Antibody Fv variants against a Bauldia SH3 domain-containing protein

The target was an SH3 domain-containing protein from Bauldia.

Target sequence: MIRSATIAALMVAGLAVPALADQTRTAVTDGLFVNIRSGPGMKYEPICLAWPNVRFEVETCDGNWCLAHYLQSEGWMSRKHIVFQD

Starting Fv, numbered sequentially along each chain: VH: QVQLVQSGAEVKKPGASVKVSCRASGYTFTDYSISWVRQAPGQGLEWMGWINPESGIADYSQKLQGRVTMTTDTSTNTVYMELRTLQSDDTAVYYCARSDSRRRKGKPFHPFDVWGQGTTVTVSS VL: DVVMTQSPLSLPVTLGQPASISCRSSQSLFDDDVGTQLNWFQQGPGQSPRRLIYKVSNRASGVPDRFSGSGSGTDFTLKISRVEAEDVGVYYCMQMLHSPLTFGGGTKVEIK

Computed backbone of the complex, before any changes:
Amino acid sequence: MIRSATIAALMVAGLAVPALADQTRTAVTDGLFVNIRSGPGMKYEPICLAWPNVRFEVETCDGNWCLAHYLQSEGWMSRKHIVFQD
Amino acid sequence: QVQLVQSGAEVKKPGASVKVSCRASGYTFTDYSISWVRQAPGQGLEWMGWINPESGIADYSQKLQGRVTMTTDTSTNTVYMELRTLQSDDTAVYYCARSDSRRRKGKPFHPFDVWGQGTTVTVSS
Amino acid sequence: DVVMTQSPLSLPVTLGQPASISCRSSQSLFDDDVGTQLNWFQQGPGQSPRRLIYKVSNRASGVPDRFSGSGSGTDFTLKISRVEAEDVGVYYCMQMLHSPLTFGGGTKVEIK
Repeated sequence: MIRSATIAALMVAGLAVPALADQTRTAVTDGLFVNIRSGPGMKYEPICLAWPNVRFEVETCDGNWCLAHYLQSEGWMSRKHIVFQD
Repeated sequence: QVQLVQSGAEVKKPGASVKVSCRASGYTFTDYSISWVRQAPGQGLEWMGWINPESGIADYSQKLQGRVTMTTDTSTNTVYMELRTLQSDDTAVYYCARSDSRRRKGKPFHPFDVWGQGTTVTVSS
Repeated sequence: DVVMTQSPLSLPVTLGQPASISCRSSQSLFDDDVGTQLNWFQQGPGQSPRRLIYKVSNRASGVPDRFSGSGSGTDFTLKISRVEAEDVGVYYCMQMLHSPLTFGGGTKVEIK
């Protein structure tokens, strides 16, 4: 999901680069189809399917699960299927 | 009614390009990726690539990399497939097919659930 | 690329009799996250393909229960319990675990 309309800028005293502090990392899936789930774990329901070799952004990882912004979706992907591009 | 309607048949000479359209109706266009699959006369099915219509992100089969481009027009719910530098072995029926790229809670993922009627492309000298 | 091998290439059957189609992949189609990504399609004469079975054994909407799929790993089977005249056509297996997506060579089912 791209909240492309607005990035909420964090205005902190002394911070020079607000919302463009792009904390995300560019990634692709490792040649496999990967579930994007509602939470970090196999117990969470799949909400969409990531296609192989498509670039997406990873916001953060919680152990073996990463919060991904894949096309128009946001959800959790297994880290084992993620190849970071930076 | 969910439909994928493709453009009409094409006859081309070697070295030319062809652009086939696939117009979607009856569903939310941006919820489904579109794949292109071709079938040479008397032959099986060959996957060419896919495109996400909302983002315009596409991935192509390695065999066709550099010769194929897929694009979308969300104002007309249409996907285009352009194949360049045509040769006689590109003669085929070209199909578009949709795959669910978003799951609704409690529903399975449905790949390749709707296909277009096909577009015959003939490449001859 | 994952090679999908179907047998037989041609399958003449008598109306009302069973039919069985084999599909073998060059590598496993199982993943613990997405399951086994093997699908079956039917293409009638002069028709577009239509989806029959997804994820090995799940019938697509509107597919009669005389169609069933089974298998695991690299070996898969599509069965038609009692062939009807409308079942003629070419049947394809397809894997969608690995890019590029690849189809089997097809099995032509005919009434003899």

All structures and binding effects described here were predicted by computation rather than measured.

Round 1. Heavy S101L and light V34A were made in the starting design, the first reference. Heavy Ser101 (CDR-H3) had grazed target Cys48 and Leu49, and light Val34 (CDR-L1) had rested against target Val34. The variant ranked lower and was dropped. Leu101 made no closer contact, and Ala34 only brushed target Phe33 and Asn35. Lost packing from the shorter side chain may have contributed, although neither replacement was tested alone.

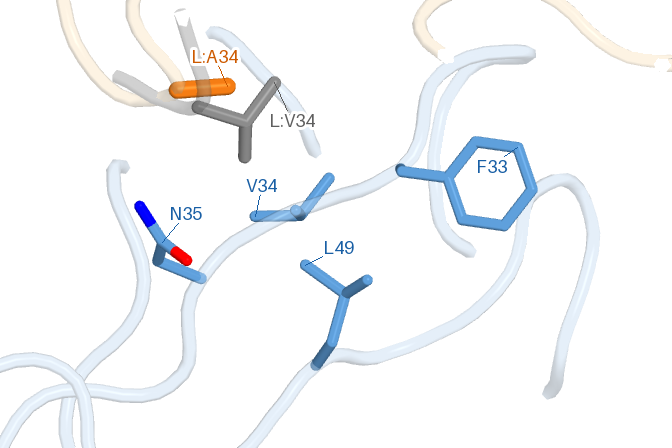
Light V34A is shown near target Phe33, Val34 and Asn35, with the old side chain gray, the new one orange and target residues blue. Here and below, any dashes link polar atoms that lie close in one sampled model; the text counts only contacts that most of the models share.

Round 2. Light H98R replaced a CDR-L3 histidine that lay against target Leu32. This design ranked higher and became the reference. Arg98 kept the same partner, so the contacts did not explain the gain. Its positive charge might have suited the nearby target Asp30.

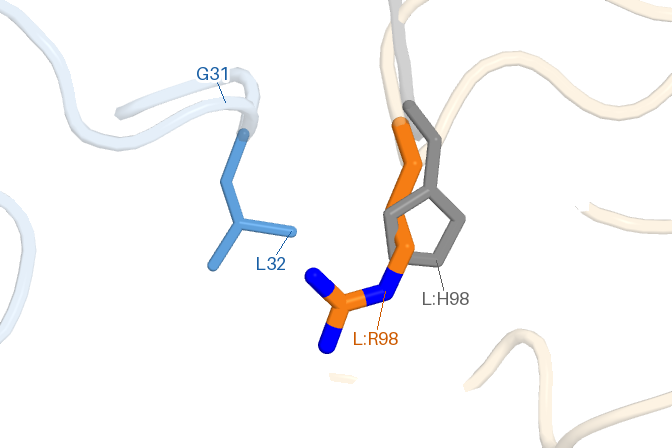
Light H98R is shown beside target Gly31 and Leu32.

Round 3. Heavy R102Y was paired with light L97K. Heavy Arg102 had only skimmed target Ile47, Cys48 and Gln72, while light Leu97 had shared a backbone hydrogen bond with target Phe33. The pair ranked higher, and both were carried forward. Tyr102 settled against target Cys48, and Lys97 exchanged the hydrogen bond for contact with target Leu32. Better nonpolar packing by either the ring or the lysine's hydrocarbon stem could have been responsible.

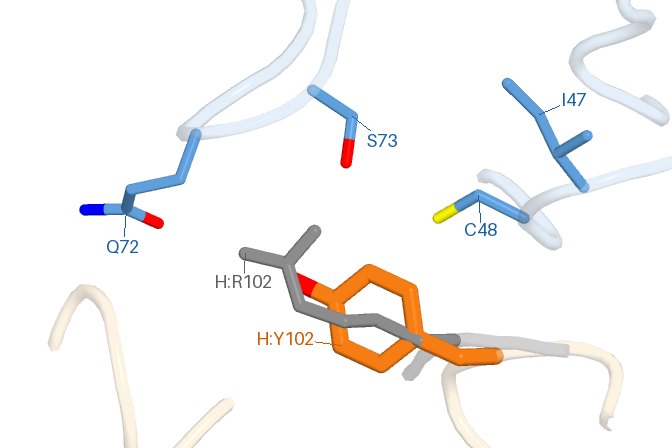
Heavy R102Y is shown with target Ile47, Cys48, Gln72 and Ser73.

Round 4. Heavy D59G and R103I were combined with light S99T and L101A. Heavy Asp59 had hydrogen-bonded to target Asn53. Heavy Arg103 had formed a salt bridge with target Glu45, lain along Pro46 and Ile47, and paired with the Ile47 backbone. Light Ser99 had bonded to the target Gly31 backbone and touched Pro52, and light Leu101 had met target Phe33. The combination ranked far lower and was discarded. It could not be placed reliably on the target. Removing polar bonds and hydrophobic bulk together was a plausible cause, but no single replacement could be blamed.

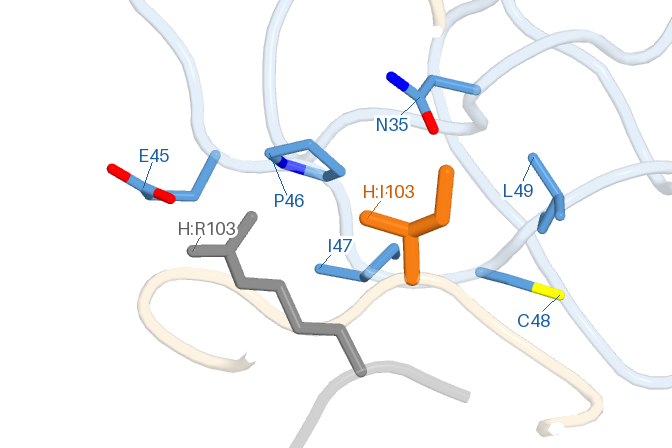
Heavy R103I, overlaid on the reference pose, is shown with target Glu45, Pro46 and Ile47.

Round 5. The heavy chain received S33M, W50V, E54H and F109W. Ser33 had contacted target Trp51, and Trp50 had covered target Trp51 and Val54. Glu54 had met target Gln72, and Phe109 target Cys48 and Leu49. The ranking was essentially unchanged, and the reference stayed. Met33 and Val50 both touched target Trp51, His54 added Leu71, and Trp109 lay against Phe33 and Leu49. Contacts with target Val54 and Cys48 were given up at these positions, so gains and losses may have cancelled.

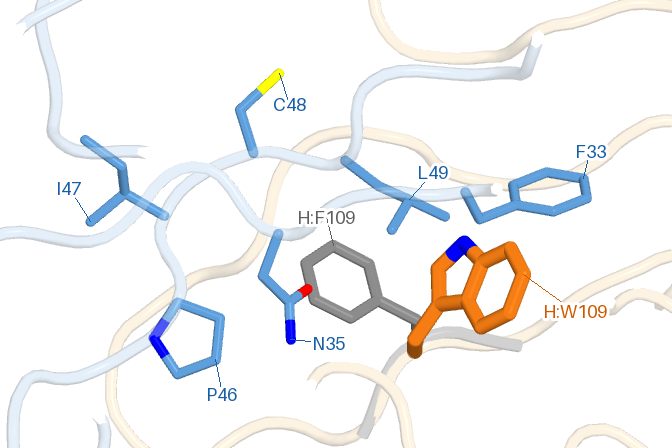
Heavy F109W is shown among target Phe33, Cys48 and Leu49.

Round 6. Heavy S35L, Y102F and F109I accompanied light D33S. Heavy Ser35 had lightly touched target Trp51, heavy Tyr102 had contacted target Cys48, and heavy Phe109 both Cys48 and Leu49. Light Asp33 had been hydrogen-bonded to target Asn35 and Arg37, with a salt bridge to the latter. This set ranked far below the reference and was rejected. Its binding geometry was uncertain. Serine could not preserve the salt bridge, although the heavy replacements may also have mattered.

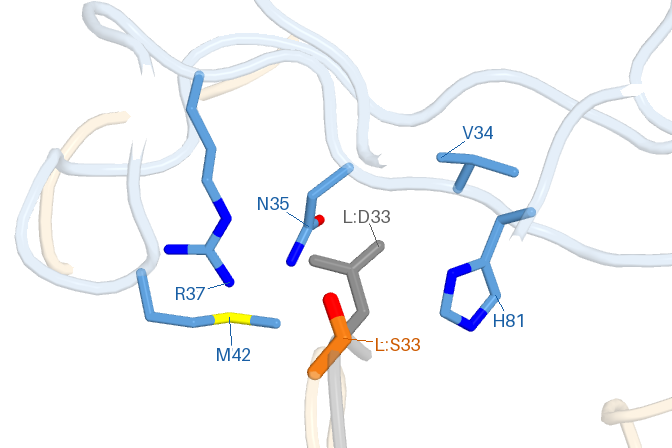
Light D33S, superimposed on the reference pose, is shown with target Asn35 and Arg37.

Round 7. Heavy I57E and S101K were introduced with light V34T and M96L. Heavy Ile57 (CDR-H2) had touched target Val54 and Leu71, and heavy Ser101 had paired with the target Leu49 backbone. Light Val34 had contacted target Phe33 and Val34, and light Met96 the same Phe33. The result ranked higher and took over as the reference. Glu57 stayed against target Val54 and gained a hydrogen bond to Tyr70. Lys101 and Thr34 preserved the earlier contacts, while Leu96 only grazed target Phe33. Light Asp32 also gained a hydrogen bond to target His81. The added polar bonds may have helped, but the replacements were not separated.

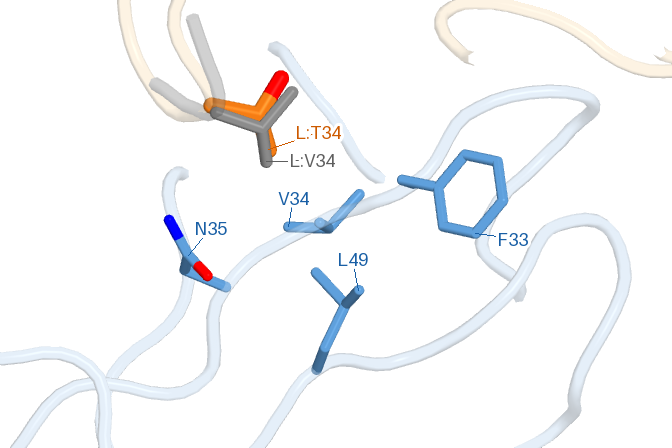
Light V34T is shown beside target Phe33, Val34 and Asn35.

Round 8. Light D32Y and D33N altered adjacent CDR-L1 aspartates. Asp32 had formed a salt bridge with target Lys80 and a hydrogen bond with His81. Asp33 had engaged target Asn35 and Arg37 and nestled against Met42 and His81. The double replacement ranked far lower and was abandoned. No dependable pose emerged. Asparagine has nearly the shape of aspartate, but both new residues were neutral, suggesting that this basic patch favored negative charge.

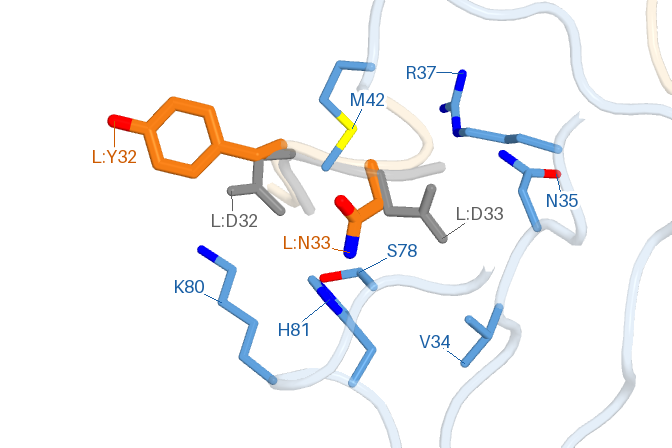
Light D32Y and D33N, laid onto the reference pose, are shown with target Asn35, Arg37, Lys80 and His81.

Round 9. Heavy E57V was tested with light L96G. Heavy Glu57 had touched target Val54 and bonded to Tyr70, whereas light Leu96 had made only marginal contact with target Phe33. Ranking far lower, the variant was set aside. Val57 had no persistent partner, Gly96 remained marginal, and the heavy Lys101 backbone bond to target Leu49 disappeared. Valine was probably too short to reach as isoleucine and glutamate had, and glycine may have loosened CDR-L3.

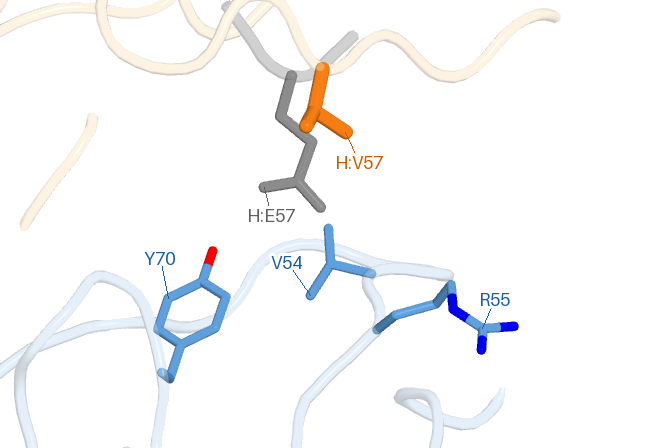
Heavy E57V is shown with target Val54, Arg55 and Tyr70.

Round 10. Light L101G removed a CDR-L3 side chain that had rested against target Phe33 and Trp51. This alone ranked far lower, so leucine was retained. Gly101 made no lasting contact, and the hydrogen bonds to target Leu49 from heavy Lys101 and to target His81 from light Asp32 were lost. The leucine probably filled the space beside the aromatic rings and steadied the wider interface.

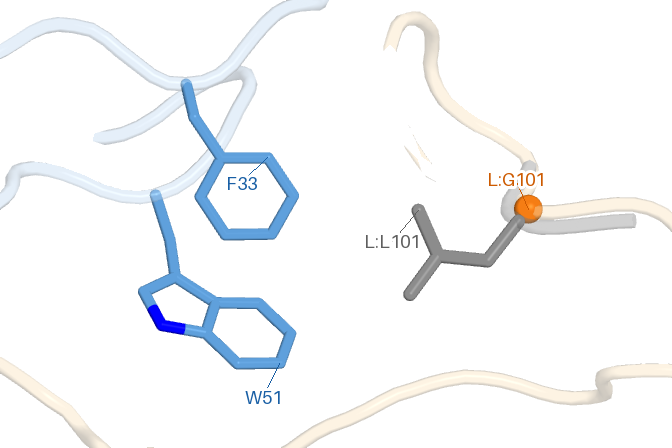
Light L101G is shown with target Phe33 and Trp51.

Round 11. Light R98H restored the original histidine where arginine had contacted target Leu32. The reversion ranked far lower and was not kept. Its position on the target was poorly defined. As in round 2, arginine was preferred, perhaps for its reach or charge, although the contacts did not account for so large a drop.

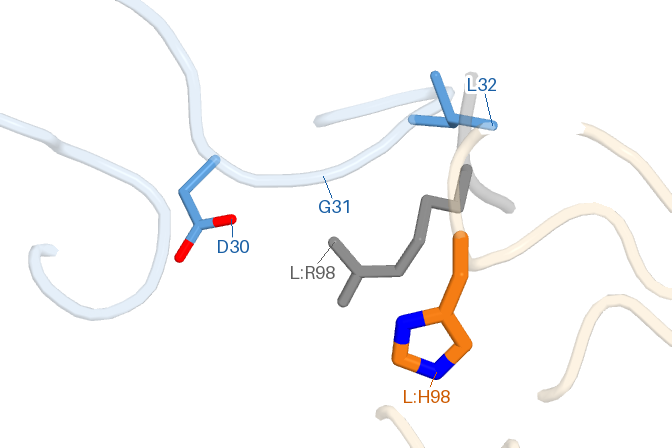
Light R98H is shown near target Asp30, Gly31 and Leu32.

Round 12. Light T34Y enlarged a residue that had sat against target Phe33 and Val34. It ranked far lower, leaving the reference in place. Tyr34 touched target Phe33 and Leu49, but light Asp32 and Asp33 lost contact with target His81, and light Lys97 with target Leu32. The rigid ring may have displaced the neighboring loops.

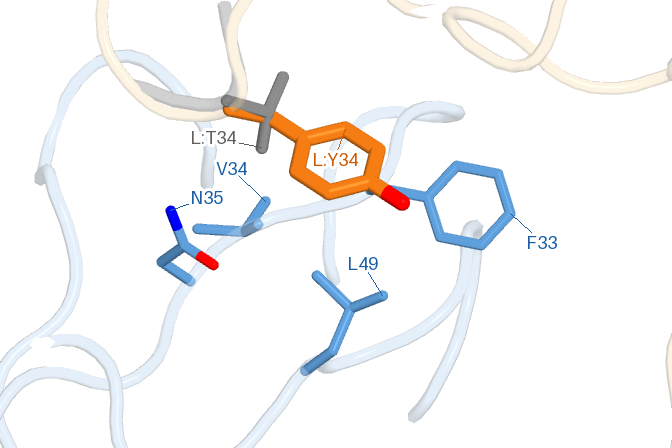
Light T34Y is shown with target Phe33, Val34 and Leu49.

Round 13. Light D32S was combined with light R98F. Asp32 had bonded to target Lys80 and His81, and Arg98 had lain against target Leu32. The pair ranked far lower and was discarded. The complex could not be modelled with confidence. Both replacements removed a charge, consistent with rounds 8 and 11, but their separate effects were unknown.

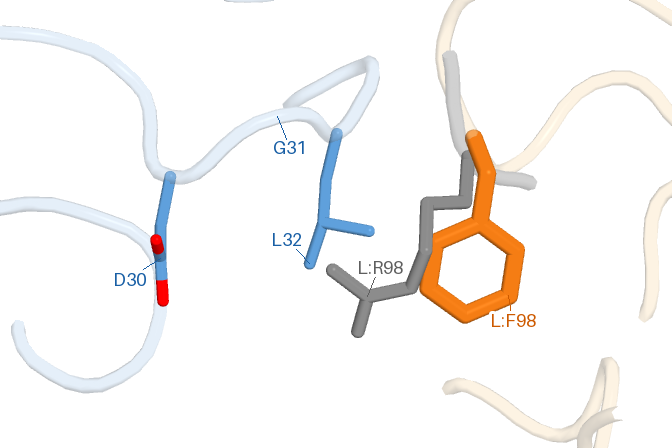
Light R98F is shown near target Asp30, Gly31 and Leu32.

Round 14. Heavy S33P and K107Q were made together. Ser33 (CDR-H1) had touched target Trp51, while Lys107 (CDR-H3) had no consistent partner. The variant ranked higher and was adopted as the reference. Pro33 still met target Trp51, and Gln107 remained unengaged, so the contacts left the gain unexplained. Proline may have stacked well on the indole or stiffened its loop, but the lost lysine charge could also have helped.

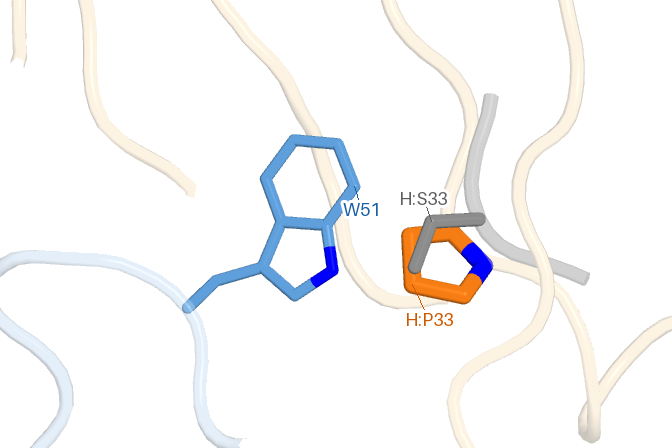
Heavy S33P is shown against target Trp51.

Round 15. Light T34Q lengthened a side chain that had contacted target Phe33. It ranked about level with the reference, which was retained. Gln34 kept that contact and added a hydrogen bond to target Asn35, while heavy Phe112 lost contact with target Trp51. Flexible glutamine apparently fitted where tyrosine had not, without a net benefit.

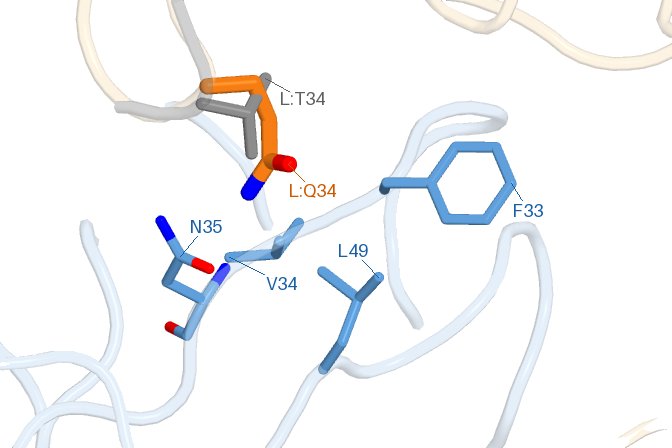
Light T34Q is shown with target Phe33, Val34 and Asn35.

The best design came from round 14 and ranked far higher than the start, with a confidently predicted interface. It carried heavy S33P, I57E, S101K, R102Y and K107Q, and light V34T, M96L, L97K and H98R.

Final sequence: VH: QVQLVQSGAEVKKPGASVKVSCRASGYTFTDYPISWVRQAPGQGLEWMGWINPESGEADYSQKLQGRVTMTTDTSTNTVYMELRTLQSDDTAVYYCARSDKYRRKGQPFHPFDVWGQGTTVTVSS VL: DVVMTQSPLSLPVTLGQPASISCRSSQSLFDDDTGTQLNWFQQGPGQSPRRLIYKVSNRASGVPDRFSGSGSGTDFTLKISRVEAEDVGVYYCMQLKRSPLTFGGGTKVEIK

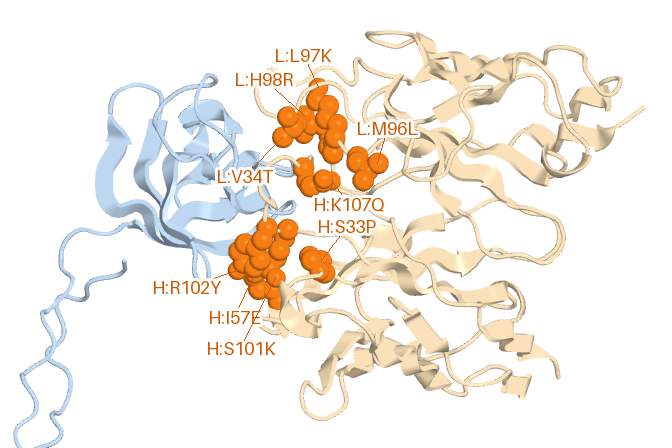
The final complex is shown with the target pale blue, the binder pale orange and side chains differing from the start as orange spheres.

Overall, the predictions favored nonpolar cover of target Phe33 and Trp51, with charged and polar groups around it. The clearest single-position preferences were leucine over glycine at light 101 and arginine over histidine at light 98. Light 34 accepted threonine or glutamine, but not bulky tyrosine.

Evidence from combined replacements was less direct. It favored aspartates at light 32 and 33, facing target Lys80 and Arg37, and glutamate at heavy 57, reaching target Tyr70. It also supported proline at heavy 33 against target Trp51, aromatic rings at heavy 102 and 109 along target Cys48 and Leu49, and arginine at heavy 103 beside target Glu45. The changes to avoid, according to the predictions, were neutralizing the light aspartate pair, introducing glycine into CDR-L3 near target Phe33, and stripping several established contacts at once.